User: The target is a DUF6504 domain-containing protein from Bacteria candidate phyla, possibly just one domain of it: MDKKEKFVSESITPVTGTFDTGAMARGEPGLPAQFVWRETKYSVTKILDKWKESSPCKSGGKEKYVRKHWYKIETKSGEIMNIYFERKSLPRGQRKIRWWLYSIIEE

The starting binder is a nanobody: QVQLVESGGGSVQAGGSLRLSCAASGSISVVNIMGWYRQAPGKQRELVAAIGLGGTTTYADFVKGRFTISRDNAKNTVYLQMNSLKPEDTAVYYCKALIEIRGSEIEYYEYWGQGTQVTVSS

Predicted complex (target, then binder):
Amino acid sequence: MDKKEKFVSESITPVTGTFDTGAMARGEPGLPAQFVWRETKYSVTKILDKWKESSPCKSGGKEKYVRKHWYKIETKSGEIMNIYFERKSLPRGQRKIRWWLYSIIEE
Amino acid sequence: QVQLVESGGGSVQAGGSLRLSCAASGSISVVNIMGWYRQAPGKQRELVAAIGLGGTTTYADFVKGRFTISRDNAKNTVYLQMNSLKPEDTAVYYCKALIEIRGSEIEYYEYWGQGTQVTVSS
């Protein structure tokens, strides 16, 4: 296996105005086309894969909730990154949103 | 800390027009996507229109060119111009905004307004 996964687990800052507005209006994450990590701006050129990570509901039913929305992306400069969207419910129906860089895949 | 204030609702006869406004105020760094949603009695809340910071718009299919969303970024305000109103448009209209709070550079918060009633009579 020639590929190496470098784990990062750090927050990233989406570039304002580059969110997928239509997806966000429908309640989906709205992957940003650009983001900043460690003072470097990255541009997303391809979504290579996406999936959802769910957790069992504590109520004892079969219901699950989506904890993370994962995206494997390729950047303009050639990096392959696993990033994810996290939404946390707050009191009174507010929701807090954050994007994370989980890992970089090096060849 | 952040507040959305809606205005412009009311009663109108079919074929009439209304203009809704929603202003965001408080400890705001950036107001990102803003949108209008509506809920009629016994129905689920549904998207009407949304507008991104750069002006990209999304409309629900039922709008059919009758409504226009716009925003004034200097005032952190979103508008919904509603023309050719039908009785089926009767609902409570809610403003929603995704807001980056000052000092919270990597986190965004969803806020909802309290809603404004739109009633369209035959």

Where do they meet?

Reply: All structures and binding outcomes here are computed predictions, not measurements. Numbering runs sequentially along each chain, without an antibody scheme.

The site combines a target loop around Pro14 to Phe19, a helix bearing Thr21, Met24 and Ala25, and a basic strand around Arg95 to Ile97. The binder's Asn32 meets the loop, while its Ile33, Tyr37, Leu47 and Leu98 face the helix. Its CDR3 runs along the strand, joined by backbone hydrogen bonds. Each mutant is compared with the parent sequence, meaning the best design so far.

User: What does I106Y do in CDR3?

Reply: Predicted affinity is about the same. Isoleucine rests against the target's Arg98, whereas tyrosine lies against its Ser11, Ile12 and Thr13. One contact patch seems to substitute for another, and the parent sequence stays.

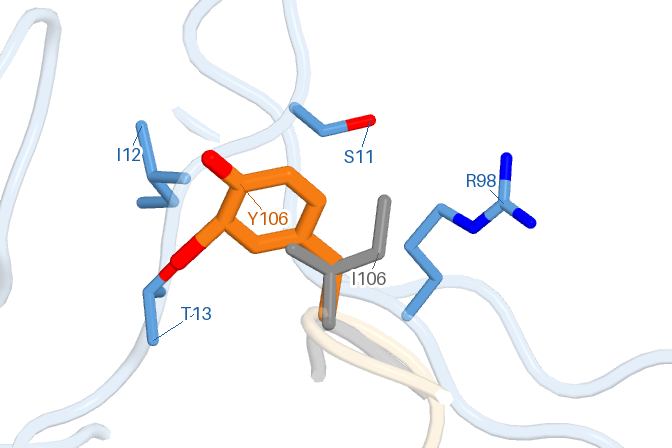
I106Y near the target's Ser11, Ile12, Thr13 and Arg98, with the old side chain gray, the new one orange and target residues blue. Throughout, dashed lines are the polar contacts of just the one model drawn; the text follows the consensus of the predictions, so the two can differ.

User: And L98P, also in CDR3?

Reply: Predicted affinity decreases. Leucine presses against the target's Met24, but the proline mutant has no reliable placement. Proline lacks a backbone NH and restricts the chain, so it may distort the base of CDR3.

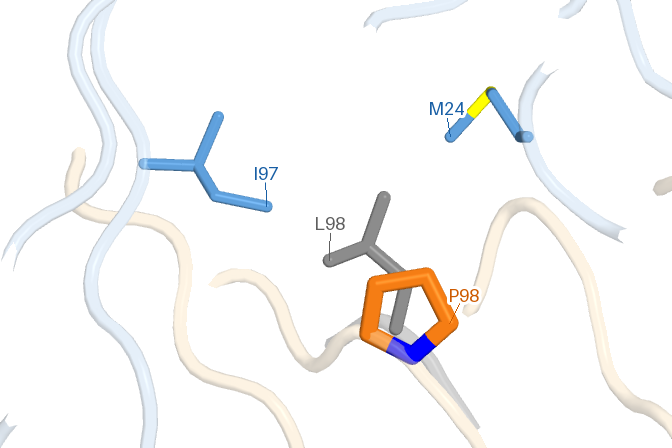
L98P laid onto the parent's pose, with the target's Met24 and Ile97.

User: What about Y108V?

Reply: The mutant ranks about level with the parent sequence. Tyrosine touches the target's Pro14 and Phe19; valine leans on its Ile97 instead, keeping the backbone hydrogen bond to that residue. The binder's Glu107 loses its salt bridge to the target's Arg98, but new contacts from the binder's Val30 and Leu98 may compensate. Tyrosine stays.

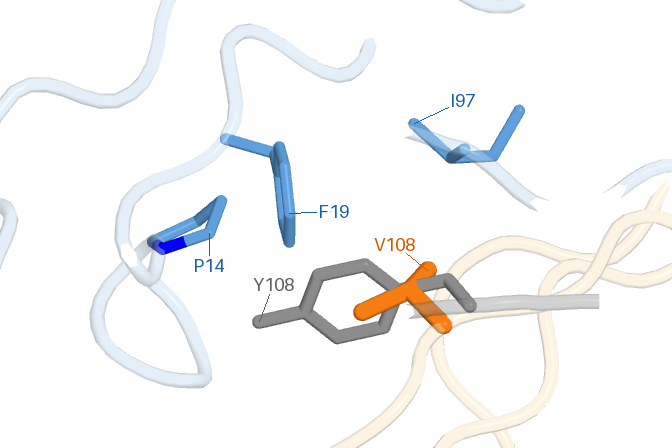
Y108V with the target's Pro14, Phe19 and Ile97.

User: How does Y108P compare?

Reply: Predicted affinity is far lower, and the complex cannot be modelled with confidence. Tyrosine and valine both pair with the backbone of the target's Ile97. Proline cannot donate a backbone hydrogen bond, so it probably disrupts this pairing.

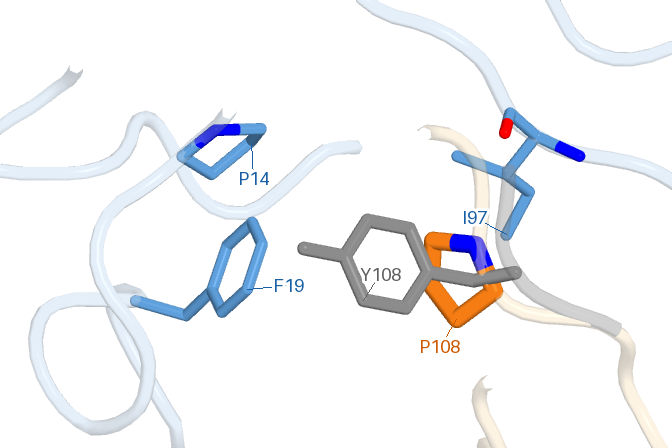
Y108P laid onto the parent's pose, with the target's Pro14, Phe19 and Ile97.

User: What happens with N32R+E107D?

Reply: This mutant ranks worse, and its placement is uncertain. In the parent sequence, Asn32 in CDR1 touches the target's Phe19, and Glu107 forms salt bridges with the target's Lys96 and Arg98. Arginine may crowd the first spot, or the shorter aspartate may fall short at the second; their effects cannot be separated.

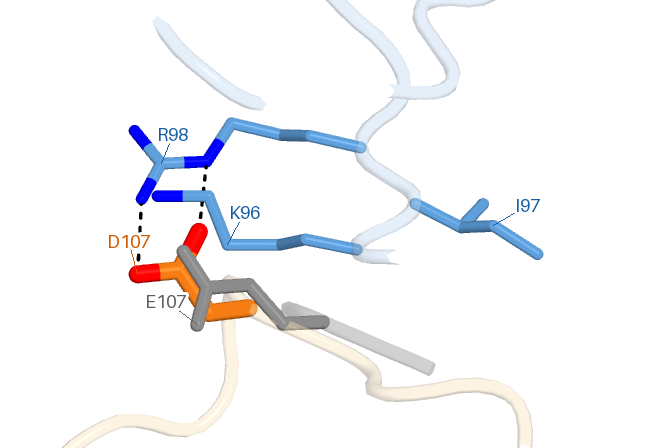
E107D with the target's Lys96, Ile97 and Arg98.

User: And L53I+G54Y in CDR2?

Reply: Predicted affinity increases. Leu53 only grazes the target's Thr16, and Ile53 similarly brushes Thr16 and Gly17. Gly54 has no lasting contact, whereas Tyr54 lies against the target's Gly17. A glycine leaves its backbone exposed, which could suit a flat ring, though this mutant alone cannot assign the credit. Both changes enter the parent sequence.

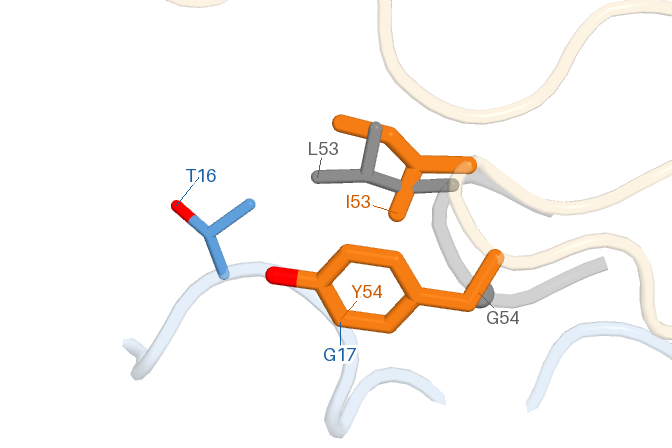
L53I+G54Y with the target's Thr16 and Gly17.

User: What does L98V do?

Reply: There is a large increase in predicted affinity, and valine is carried forward. It keeps leucine's contact with the target's Met24 and adds Ile97. Elsewhere, the binder's Glu100 and Arg102 engage the target's Thr16, and its Tyr111 hydrogen-bonds to Gln94. Its Glu107 lets go of the target's Arg98, and its Glu110 no longer packs against Ile97. Valine is compact and, unlike proline, favors an extended backbone, so it may let CDR3 settle more closely.

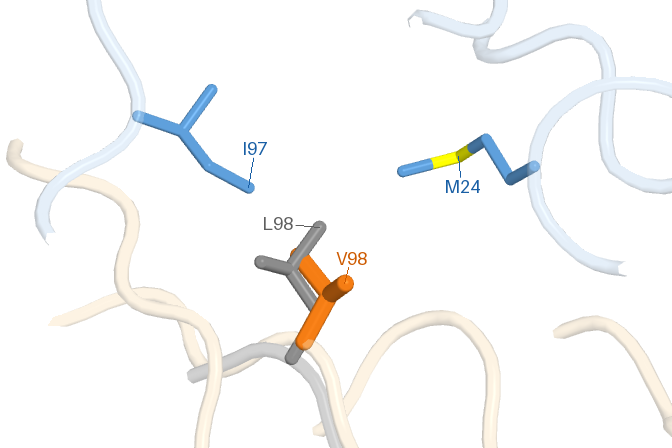
L98V with the target's Met24 and Ile97.

User: What about I33L in CDR1?

Reply: The mutant ranks better and becomes the parent sequence. Both side chains touch the target's Thr21, Met24 and Ala25, so leucine's shape may simply fit the helix better. The binder's Ile53 settles against the target's Gly17, while its Ala50 and Val98 lose contact with the target's Ala25 and Ile97, respectively. These exchanges don't clearly explain the gain.

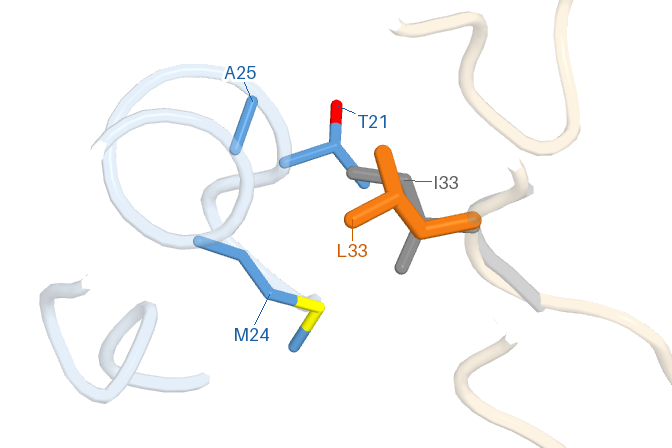
I33L with the target's Thr21, Met24 and Ala25.

User: Does Y111F in CDR3 make a difference?

Reply: Predicted affinity hardly moves. Either ring rests against the target's Gln94, suggesting that the hydroxyl adds little. The parent sequence keeps tyrosine.

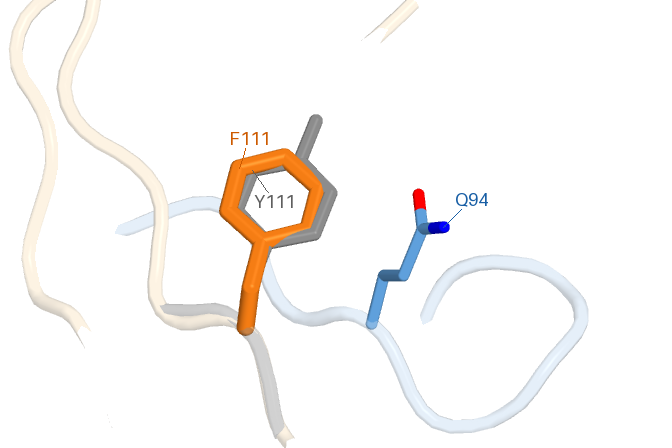
Y111F with the target's Gln94.

User: What does Y108V do in the current parent sequence?

Reply: It again leaves predicted affinity about level. Tyrosine now touches the target's Pro14, Phe19 and Ile97 and hydrogen-bonds to the Pro14 backbone. Valine gives up Pro14, and the binder's Ile106 leaves the target's Thr13, but the Phe19 and Ile97 contacts persist, including the backbone pairing. That pairing seems to matter more than the ring. Tyrosine stays.

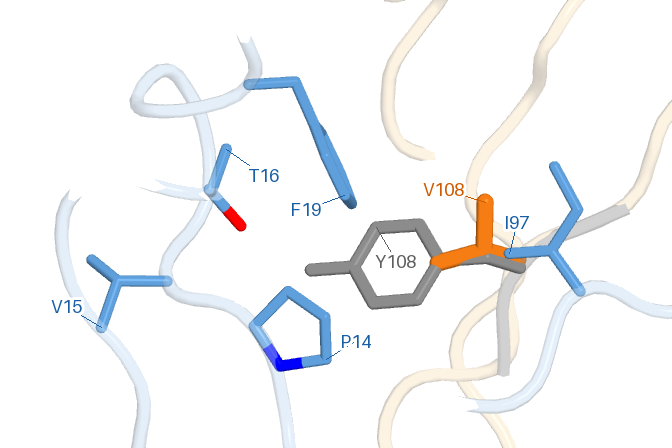
Y108V with the target's Pro14, Val15, Thr16, Phe19 and Ile97.

User: And V31I in CDR1?

Reply: It ranks about the same and is not kept. Neither side chain makes lasting contact with the target, so the extra carbon apparently has nothing to cover.

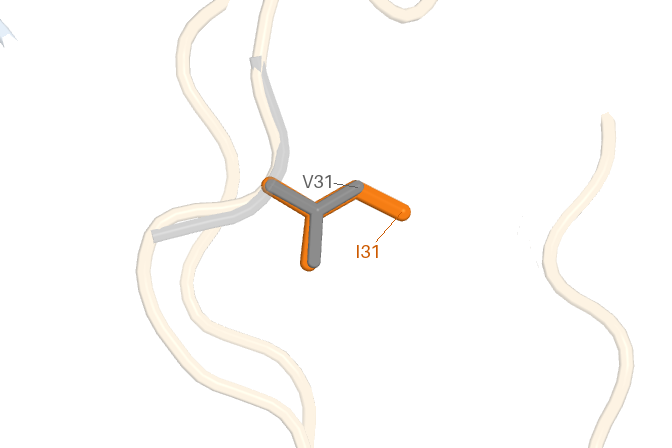
V31I, with no target residue close enough to be drawn.

User: What about the reversion I53L?

Reply: Predicted affinity is essentially unchanged. Isoleucine sits against the target's Gly17, which leucine only skims. Since that matters little here, Tyr54 is the likelier source of the earlier CDR2 gain. Ile53 stays.

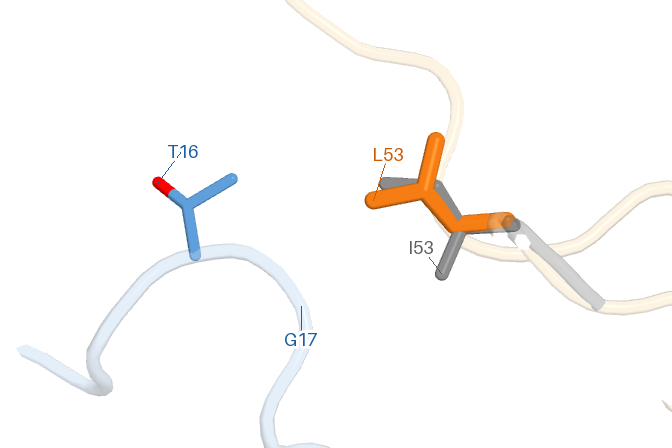
I53L with the target's Thr16 and Gly17.

User: How does Y109D fare in CDR3?

Reply: Predicted affinity decreases sharply. Tyrosine lies against the target's Leu90 and Lys96, while aspartate holds no steady contact. The binder shifts and finds some new contacts, but loses others, including the salt bridge from its Glu107 to the target's Lys96. Although this patch is basic, a short acid probably cannot replace a ring covering leucine and the hydrocarbon stem of lysine.

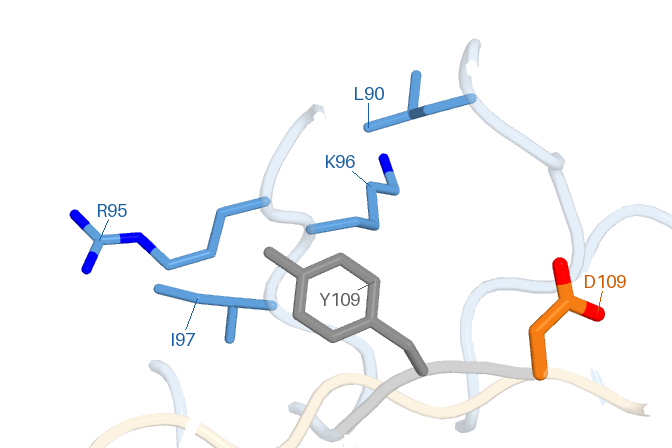
Y109D with the target's Leu90, Arg95, Lys96 and Ile97.

User: What does T58F do, on the CDR2 side?

Reply: The mutant ranks alongside the parent sequence, which stays. Threonine touches the target's Ala25, and phenylalanine extends to Thr21 and Gly22 as well. Covering more of the helix here brings no clear predicted benefit.

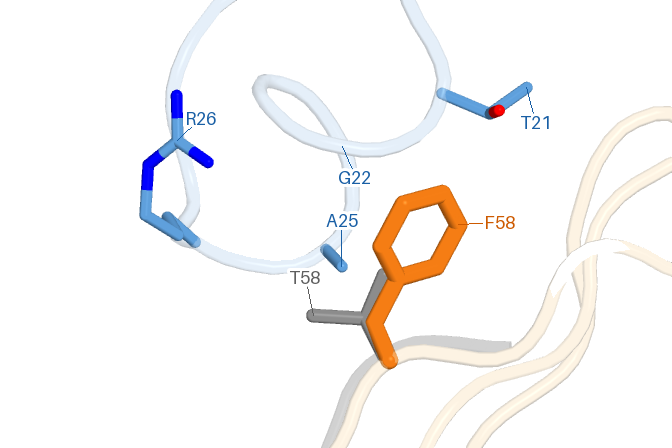
T58F with the target's Thr21, Gly22, Ala25 and Arg26.

User: And Y109F?

Reply: Predicted affinity holds steady. Phenylalanine preserves tyrosine's contacts with the target's Leu90 and Lys96. Together with the aspartate result, this suggests that the ring does the work and the hydroxyl is dispensable. Tyrosine remains.

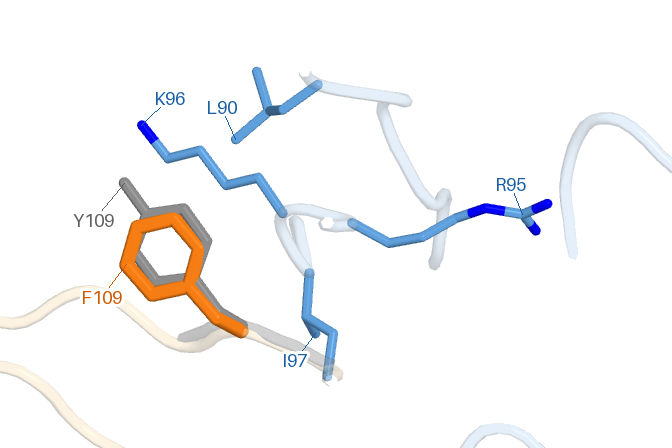
Y109F with the target's Leu90, Arg95, Lys96 and Ile97.

User: What happens with L33R?

Reply: It ranks far worse, with no dependable model of the complex. Leucine nestles against the target's Thr21, Met24 and Ala25. Arginine would bring a long, charged side chain to this largely nonpolar patch, which probably accommodates neither its size nor its charge.

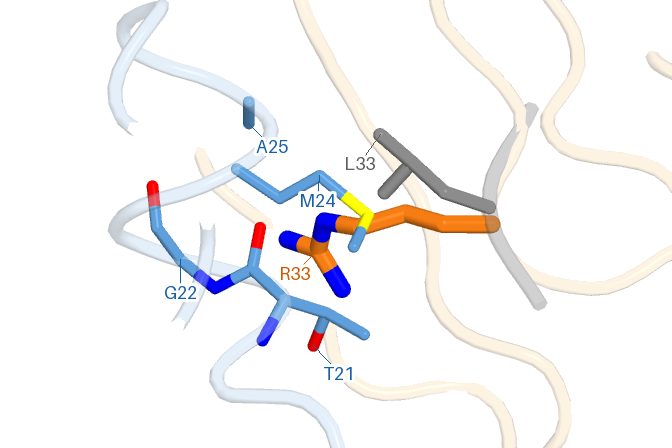
L33R laid onto the parent's pose, with the target's Thr21, Gly22, Met24 and Ala25.

User: What about E110Y in CDR3?

Reply: Predicted affinity is lower. In the current parent sequence, glutamate forms salt bridges with the target's Arg87 and Arg95. Tyrosine touches both, plus Ile97, and keeps the backbone hydrogen bond to Arg95, but cannot pair with their charges. That likely outweighs the added packing. The binder's Asn32 gains a hydrogen bond to the target's Gly17, while its Ile53 leaves that glycine and its own Lys96 loses a hydrogen bond to the target's Met24.

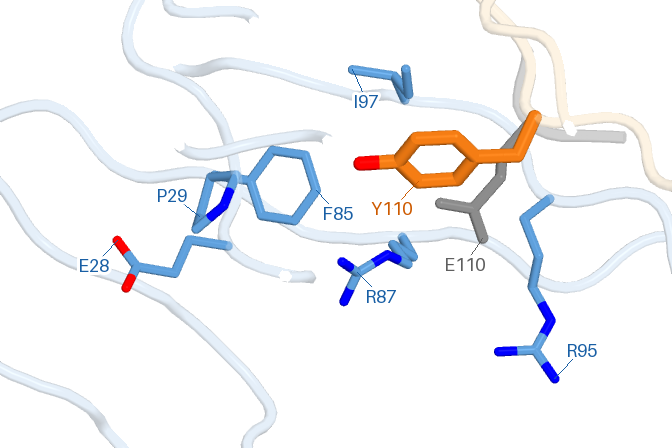
E110Y with the target's Glu28, Pro29, Phe85, Arg87, Arg95 and Ile97.

User: And L33A+I53R?

Reply: Predicted affinity is much lower, and the binder cannot be placed reliably. Alanine would remove most of the side chain facing the target's Thr21, Met24 and Ala25, while arginine would put bulk and charge beside its Gly17. Either change, or both, could be responsible.

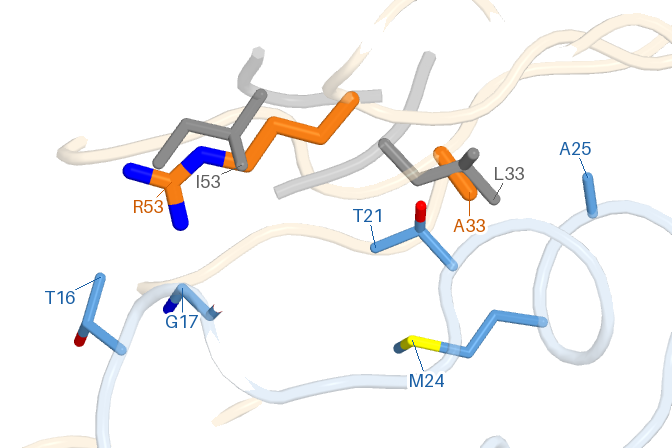
L33A+I53R with the target's Thr16, Gly17, Thr21, Met24 and Ala25.

User: What does V31I+T58H do?

Reply: The ranking barely changes, so neither change is kept. Position 31 still has no steady contact. Histidine retains threonine's contact with the target's Ala25, reaches Gly22 and hydrogen-bonds to Thr21, while the binder's Glu100 stops packing against the target's Thr16. As with phenylalanine, a wider footprint at position 58 yields no evident gain.

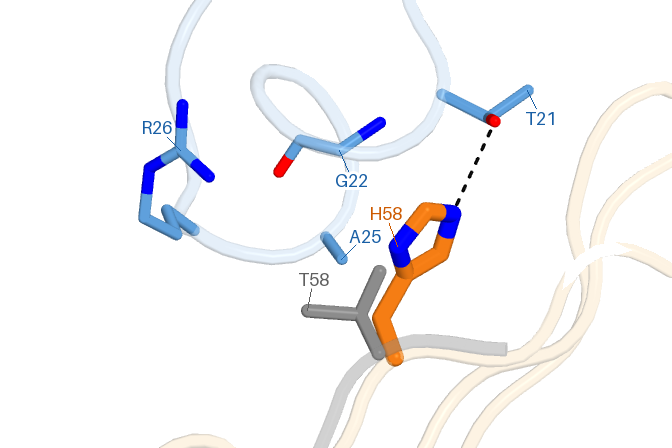
T58H with the target's Thr21, Gly22, Ala25 and Arg26.

User: Which design ranks best overall?

Reply: The one carrying I33L+L53I+G54Y+L98V. Its predicted affinity is far higher than that of the starting nanobody, and its interface is modelled with confidence.

Its sequence is: QVQLVESGGGSVQAGGSLRLSCAASGSISVVNLMGWYRQAPGKQRELVAAIGIYGTTTYADFVKGRFTISRDNAKNTVYLQMNSLKPEDTAVYYCKAVIEIRGSEIEYYEYWGQGTQVTVSS

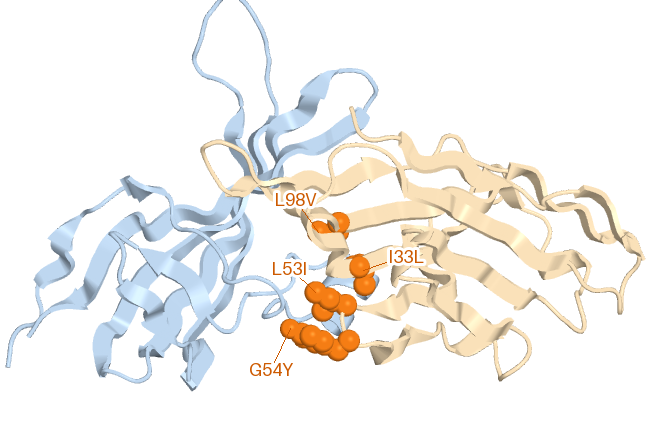
The whole final complex, with the target pale blue, the binder pale orange and the side chains that differ from the start as orange spheres.

User: What does this target want from a binder?

Reply: The predictions favor well-fitted hydrophobic side chains against the target's helix around Met24: leucine at binder position 33 and valine at 98. Tyrosine at 54, over the target's Gly17, probably helps too.

Along the target's basic strand, they favor CDR3 backbone pairing at binder positions 108 and 110. Position 108 accepts tyrosine or valine, 109 suits an aromatic ring against the target's Leu90 and Lys96, and 110 prefers glutamate facing the target's Arg87 and Arg95. The changes tried at binder positions 31, 58, 106 and 111 matter little, even when they add contacts.

The predictions argue against proline at 98 or 108, arginine at 33, aspartate at 109 and tyrosine at 110, as well as the pairs N32R+E107D and L33A+I53R. On this surface, an acid appears useful where it reaches a charged partner, but not where it replaces a ring covering nonpolar atoms.